User: The target is a DUF4176 domain-containing protein from unclassified Sarcina.

Target sequence: MGNRMRFHGLLPIGSVVRIGDVKKRLLIIGRVQRKAGEEDLHDYCSVPFPEGYLDGDHLIFHDHSDITYICRVGYINDAEMDLQRRLEAFLQEKKG

Starting minibinder: MKATRIDLQATDLSSGDWAVTGDLAYDDGGRRRERSYAIIVTAEERAALGLTLREFLEEYAEELAEEDVEEIFENSGELPPRLRARR

The two are predicted to dock like this:
């Protein structure tokens, strides 16, 4: 694909998604995070939408491949694009 | 099926690129759906288009309104045909 108009990276924080077969919407609040007590990094940390952050026991850790539906893409500016590139480079290094 | 609402927003990036988000609403088998995507319009593509941001968003919205929603999301990294042809 010679088109640089695509958005391929991790979704920005503030994105609202659904994962798997679950109808409850999630708000992405973090990227590239480890759940406490686990070694694995996850692409995303989310909270229930529209409730928002409740406490640490209600955080949902999931990966991009789990996303089945994007309700809203978050805000994208220069700072977001810079972080996208850094996070993807980091993930490629750890997974790769 | 076709979108019943199309909301486009864009942010000017310091690179000269536009970051564009599209939020579409449509009916899918009697269910109301809302889906979103994002694309980057590079500075080079901006220059080739020869449009202001406002003109670009108007033309993009017009073309999206004519497209099947499934194809929009299958091809979400590409501009629609008339915009692609403006080079």
């Amino acid at each position: 694909m010679g088109n640089r108009m695509r958005f391929h990276g991790l979704l920005p924080i503030g994105s609202v998604v659904r994962i798997g077969d679950v109808k409850k919407r999630l708000l992405i609040i973090g990227r590239v995070q480890r759940k406490a007590g686990e070694e694995d990094l996850h692409d995303y940390c989310s909270v229930p939408f529209p409730e928002g952050y409740l406490d640490g026991d209600h955080l949902i850790f999931h990966d991009h491949s789990d996303i089945t539906y994007i309700c809203r893409v978050g805000y994208i500016n220069d700072a977001e694009m810079d972080l996208q590139r850094r996070l993807e480079a980091f993930l490629q290094e750890k997974k790769g | 099926m076709k979108a019943t609402r199309i909301d486009l927003q864009a942010t000017d990036l310091s690179s000269g690129d536009w970051a564009v988000t599209g939020d579409l609403a449509y009916d899918d088998g009697g269910r109301r759906r809302e889906r979103s995507y994002a694309i980057i319009v590079t500075a080079e593509e901006r220059a080739a288009l020869g449009l202001t941001l406002r003109e670009f968003l108007e033309e993009y919205a017009e073309e999206l309104a004519e497209e099947d929603v499934e194809e929009i999301f299958e091809n979400s990294g590409e501009l629609p045909p008339r915009l692609r042809a403006r080079r």

Advisor: All structures and outcomes here come from prediction, with no measured affinities behind them.

User: The first candidate mutates binder tyrosine 37 to phenylalanine, at a strand position that only grazes target Val73. What happens?

Advisor: Predicted affinity holds steady, so the starting design remains the current lead. Phe37 grazes Val73 too, suggesting the hydroxyl adds little.

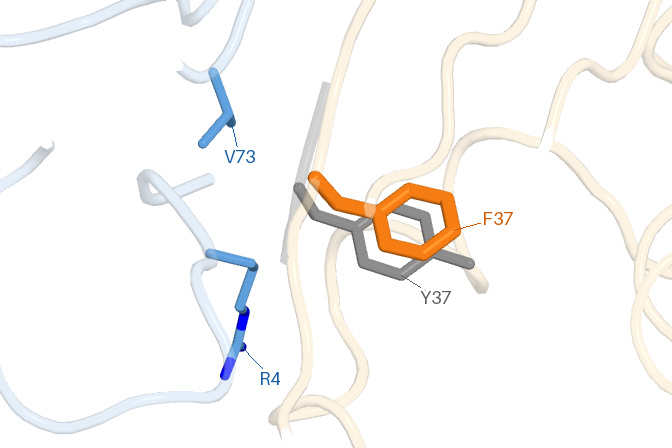
Tyrosine 37 to phenylalanine near target Arg4 and Val73, with the old side chain gray, the new one orange and target residues blue. Here and below, any dashes link polar atoms that lie close in one sampled model; the text follows the consensus of the predictions, so the two can differ.

User: What about leucine 13 to arginine? This strand residue rests against target Asn77, Asp78 and Met81.

Advisor: It is expected to hurt badly, and no reliable binding arrangement emerges. Despite the nearby aspartate, the site probably prefers a compact nonpolar side chain to a long, charged one.

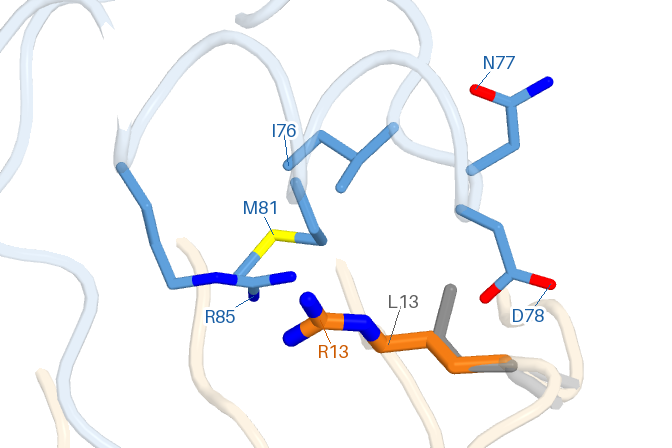
Leucine 13 to arginine, overlaid on the earlier pose, with target Asn77, Asp78 and Met81.

User: And leucine 13 to lysine, with alanine 38 to tyrosine? Strand residue Ala38 touches target Phe7.

Advisor: Predicted affinity falls steeply, again without a trustworthy pose. Lysine may repeat arginine's problem and tyrosine may crowd the interface, but their effects cannot be separated.

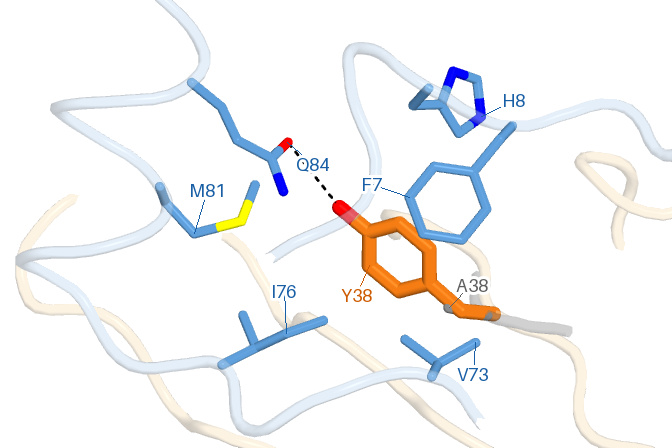
Alanine 38 to tyrosine, with target Phe7, Val73 and Ile76.

User: Next come serine 14 to tyrosine and glycine 77 to tyrosine, both in loops. Ser14 hydrogen-bonds to target Asp78 through backbone and side chain, while Gly77 brushes target Arg6.

Advisor: The pair is expected to hurt. Tyr14 keeps only the backbone bond, and Tyr77 still just brushes Arg6. The binder shifts, and its Asp23 no longer packs against target Arg72. Either ring could be responsible.

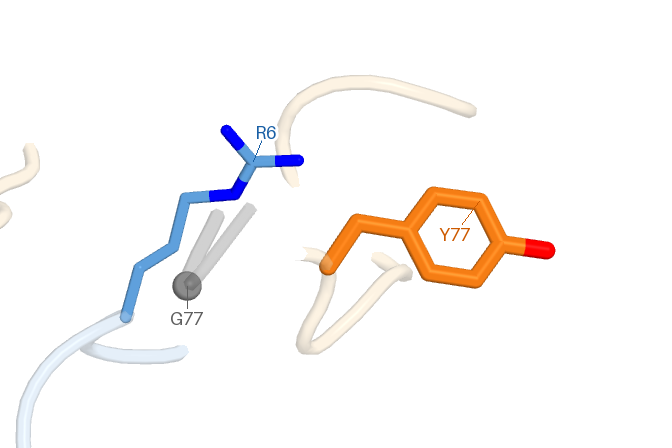
Glycine 77 to tyrosine near target Arg6, with the old binder overlaid on the new pose.

User: How about arginine 35 to glutamine with glutamate 78 to aspartate? Strand residue Arg35 lies against target Tyr69, and loop residue Glu78 has no stable contact.

Advisor: Predicted affinity falls. Gln35 still meets Tyr69, and binder Asp78 skims target Arg4. Arginine may suit the aromatic ring better, though neither mutation is isolated.

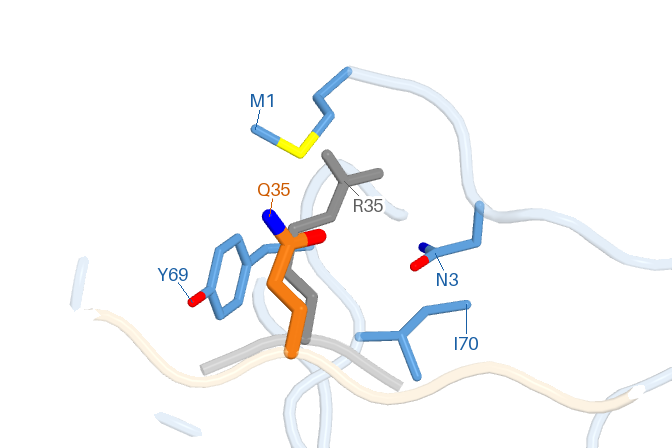
Arginine 35 to glutamine, with target Tyr69 and Ile70.

User: What of serine 14 to histidine with isoleucine 40 to aspartate? Ser14 bonds to target Asp78, and strand residue Ile40 touches target Met81.

Advisor: Little change is predicted. His14 keeps the backbone bond and leans on Asp78. Asp40 trades Met81 for contact with target Phe7 and a backbone hydrogen bond to target Arg6, so gains may offset losses.

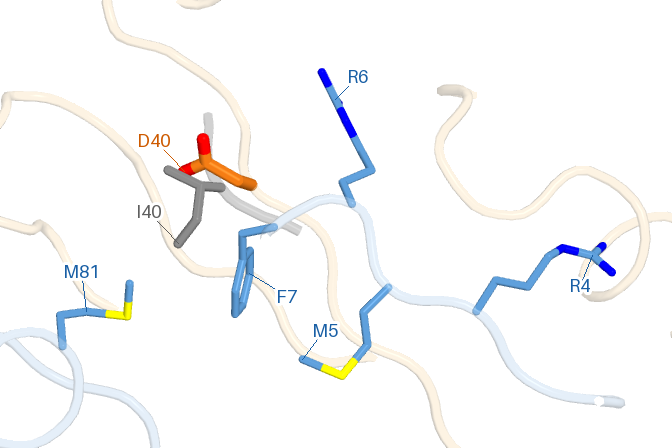
Isoleucine 40 to aspartate, with target Arg6, Phe7 and Met81.

User: Suppose we mutate alanine 19 to glycine and arginine 35 to tyrosine? These strand residues touch target Ile76 and Tyr69, respectively.

Advisor: A large fall in affinity is predicted, with no dependable placement of the binder. Glycine removes a methyl group and can destabilize a strand, but the tyrosine may also contribute.

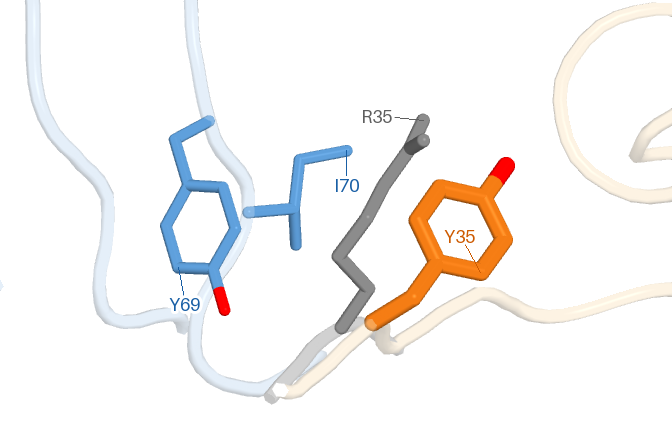
Arginine 35 to tyrosine, with target Tyr69 and Ile70.

User: What about tyrosine 37 to phenylalanine with glycine 77 to leucine? The old residues lightly touch target Val73 and Arg6, respectively.

Advisor: Predicted affinity rises, making this the current lead. The binder repositions, and Leu77 nestles against target Ile67, Thr68 and Ile70, with a backbone hydrogen bond to target His64. Binder Ala38 gains a backbone bond with target Phe7, and binder Glu45 a salt bridge with target Arg4. Since Phe37 alone was neutral, leucine covering this largely nonpolar patch is the likelier cause.

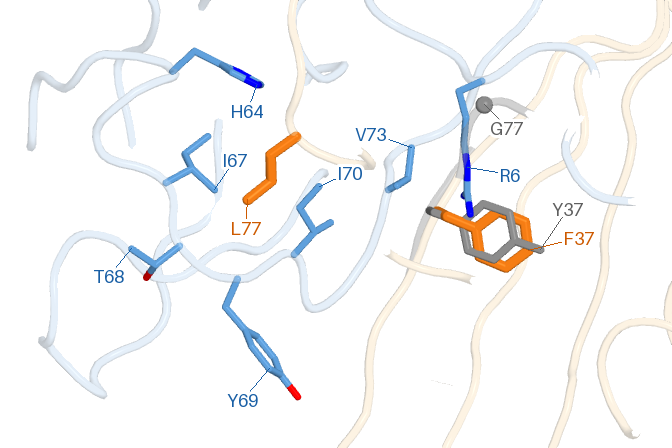
Glycine 77 to leucine and tyrosine 37 to phenylalanine, with target His64, Ile67, Ile70 and Val73 and the old binder overlaid on the new pose.

User: From there, how does serine 76 to glutamate fare? This loop serine brushes target Arg6 and Ile70.

Advisor: It is expected to make little difference and is not kept. Glu76 settles against Ile70, but binder Glu45 loses its salt bridge with target Arg4, perhaps cancelling any benefit.

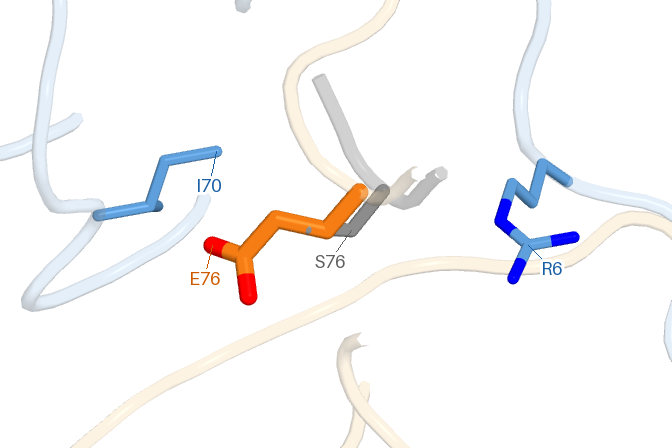
Serine 76 to glutamate, with target Arg6 and Ile70.

User: And serine 36 to methionine? This strand serine pairs backbones with target Ile70, touches Arg72 and hydrogen-bonds to Val73's backbone.

Advisor: Predicted affinity plunges, and the pose becomes uncertain. Methionine lacks the hydroxyl and is probably too long to fit where the strands meet.

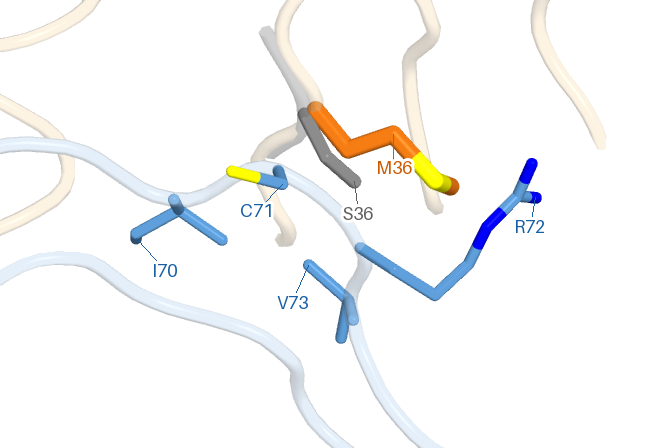
Serine 36 to methionine, with target Ile70, Arg72 and Val73.

User: What if glutamate 45 to aspartate accompanies serine 76 to glutamate? Helix residue Glu45 forms a salt bridge with target Arg4, and Ser76 brushes target Arg6 and Ile70.

Advisor: Together they are expected to help, and this becomes the current lead. Asp45 has no consistent contact here, and Glu76 only skims Arg6. Glu76 alone was neutral, which points to Asp45 or the combination, but the contacts do not explain the gain.

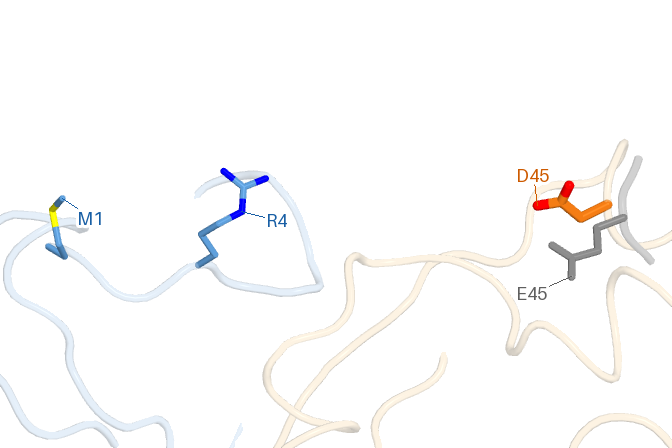
Glutamate 45 to aspartate, with target Met1 and Arg4.

User: Now take threonine 11 to lysine with phenylalanine 73 to tryptophan. Strand residue Thr11 touches target Asn77 and hydrogen-bonds to Ile76's backbone, while helix residue Phe73 grazes target Arg6.

Advisor: This is expected to hurt greatly. Lys11 moves to target Tyr75, and Trp73 meets target Tyr69 and Ile70. Binder Leu13, Thr21 and Asp23 lose packing against target Asp78, Val73 and Arg72, respectively, so either larger residue may be dislodging the sheet.

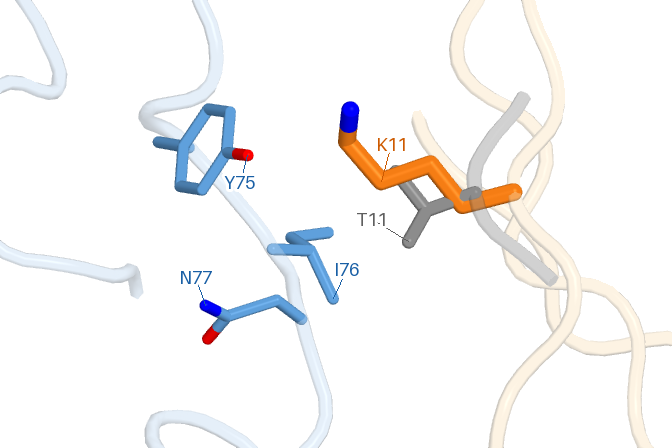
Threonine 11 to lysine, with target Tyr75, Ile76 and Asn77.

User: How about glutamate 34 to tyrosine with leucine 77 to phenylalanine? Glu34's strand backbone bonds to target Tyr69, and Leu77 has no steady contact in the current lead's model.

Advisor: Predicted affinity falls. Tyr34 keeps the backbone bond, while Phe77 bonds to target His64 and covers target Ile67 through Ile70. Those contacts do not account for the loss, and either mutation could cause it.

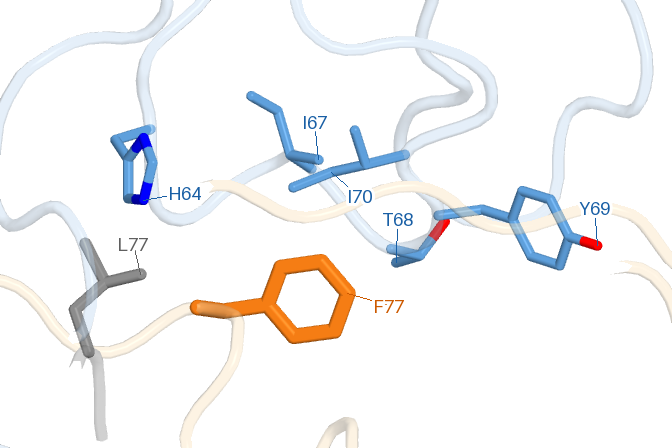
Leucine 77 to phenylalanine, with target His64 and Ile67 through Ile70 and the old binder overlaid on the new pose.

User: And arginine 33 to glutamine with asparagine 75 to histidine? Strand residue Arg33 sits near the like-charged target Arg18, and loop residue Asn75 makes no lasting contact.

Advisor: Predicted affinity stays about level. Gln33 hydrogen-bonds to target Tyr69, and His75 grazes target Asn3. The repulsion apparently costs little, perhaps because water screens it.

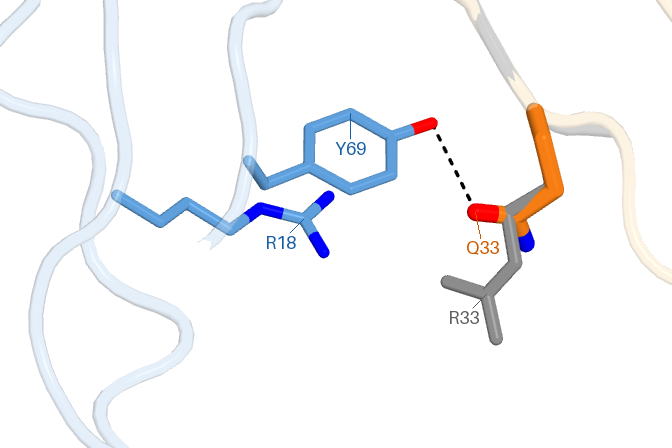
Arginine 33 to glutamine, with target Arg18 and Tyr69.

User: What does glycine 22 to alanine do? This strand position has no regular contact with the target.

Advisor: It is expected to help, and joins the current lead. Ala22 has no regular contact either. Alanine restricts the backbone more than glycine, so it may steady the strand between the interface residues Thr21 and Asp23 of the binder.

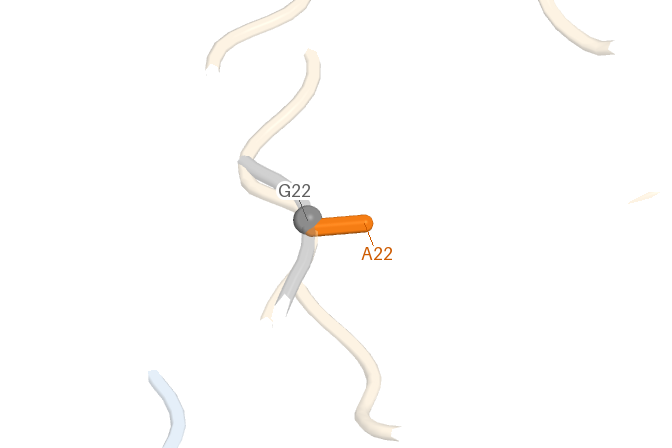
Glycine 22 to alanine, with no target residue close enough to be drawn.

User: What about alanine 38 to isoleucine? Ala38 touches target Phe7 and pairs with its backbone.

Advisor: Predicted affinity falls. Ile38 keeps those interactions and reaches target Pro12, Val73 and Ile76, but binder Thr21 loses Val73. The added bulk may displace neighbors, which would also fit the earlier candidate containing Tyr38.

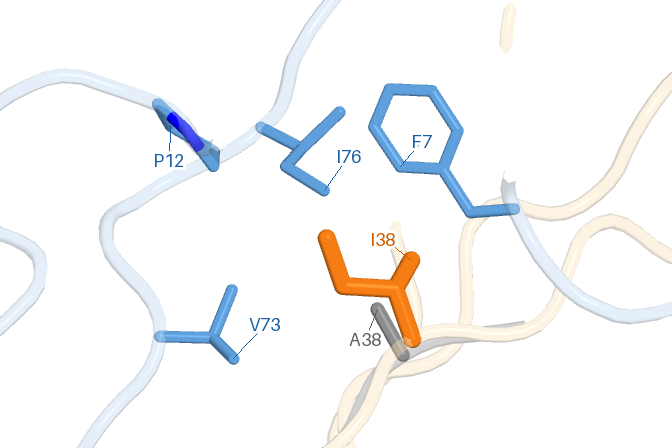
Alanine 38 to isoleucine, with target Phe7, Pro12, Val73 and Ile76.

User: How does arginine 33 to proline fare with glutamate 67 to methionine? Arg33 lies near target Arg18, and loop residue Glu67 has no stable contact.

Advisor: They are expected neither to help nor to hurt. Pro33 skims target Tyr69, and Met67 stays unengaged. Again, removing the like charge brings no evident benefit.

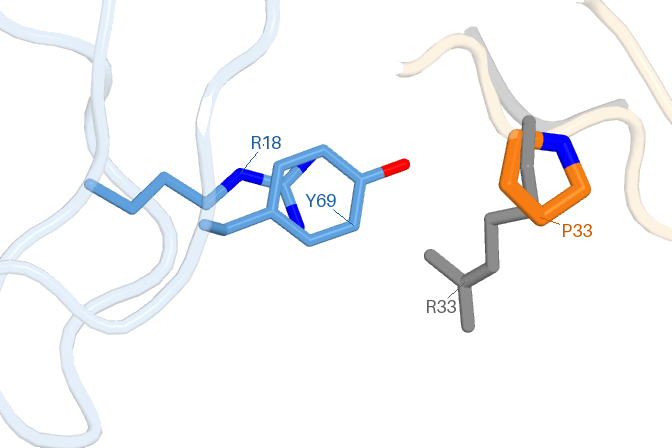
Arginine 33 to proline, with target Arg18 and Tyr69.

User: And arginine 86 to tyrosine? This helix residue has no consistent target contact.

Advisor: Predicted affinity is essentially unchanged. Tyr86 lies against target Leu91, Gln92 and Lys95, and binder Arg87 gains a salt bridge with target Asp43. These peripheral contacts may be too exposed to matter.

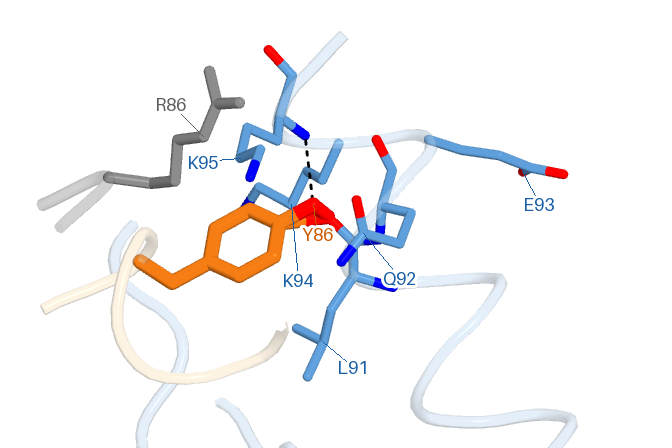
Arginine 86 to tyrosine, with target Leu91, Gln92 and Lys95.

User: Which design comes out best overall?

Advisor: The current lead, carrying Ala22, Phe37, Asp45, Glu76 and Leu77. Its predicted affinity is far above the start's, and its interface is confidently modelled.

Final sequence: MKATRIDLQATDLSSGDWAVTADLAYDDGGRRRERSFAIIVTAEDRAALGLTLREFLEEYAEELAEEDVEEIFENELELPPRLRARR

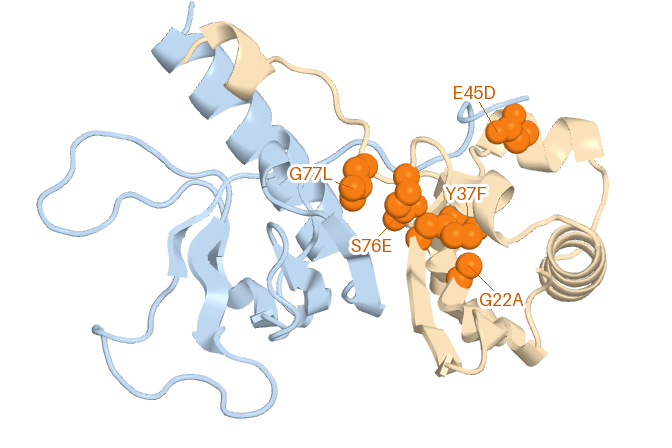
The final complex, with the target pale blue, the binder pale orange and the mutated side chains as orange spheres.

User: What does this target want from a binder?

Advisor: The predictions favor a strand whose backbone bonds to target Ile70, Phe7 and Met5 through binder positions 36, 38 and 40, with small side chains at Ser36 and Ala38. Alongside it, binder Thr11, Leu13 and Ser14 hold target Asn77 and Asp78, while binder Ala19, Thr21 and Asp23 meet target Ile76, Val73 and Arg72, the last through a salt bridge. Binder Arg35 against target Tyr69 seems worth keeping.

They also favor alanine over glycine at 22, an aliphatic Leu77 on the patch around target Ile67 and Ile70, and Asp45 together with Glu76. In the final model, Leu77 occupies that patch and Asp45 forms a salt bridge with target Arg4.

Avoid a long positive side chain at binder position 13 and extra bulk at 36 or 38. Aromatic residues at 77 are doubtful, though they appear only alongside other mutations. Removing the charge at 33 or adding contacts at 86 brings no predicted gain.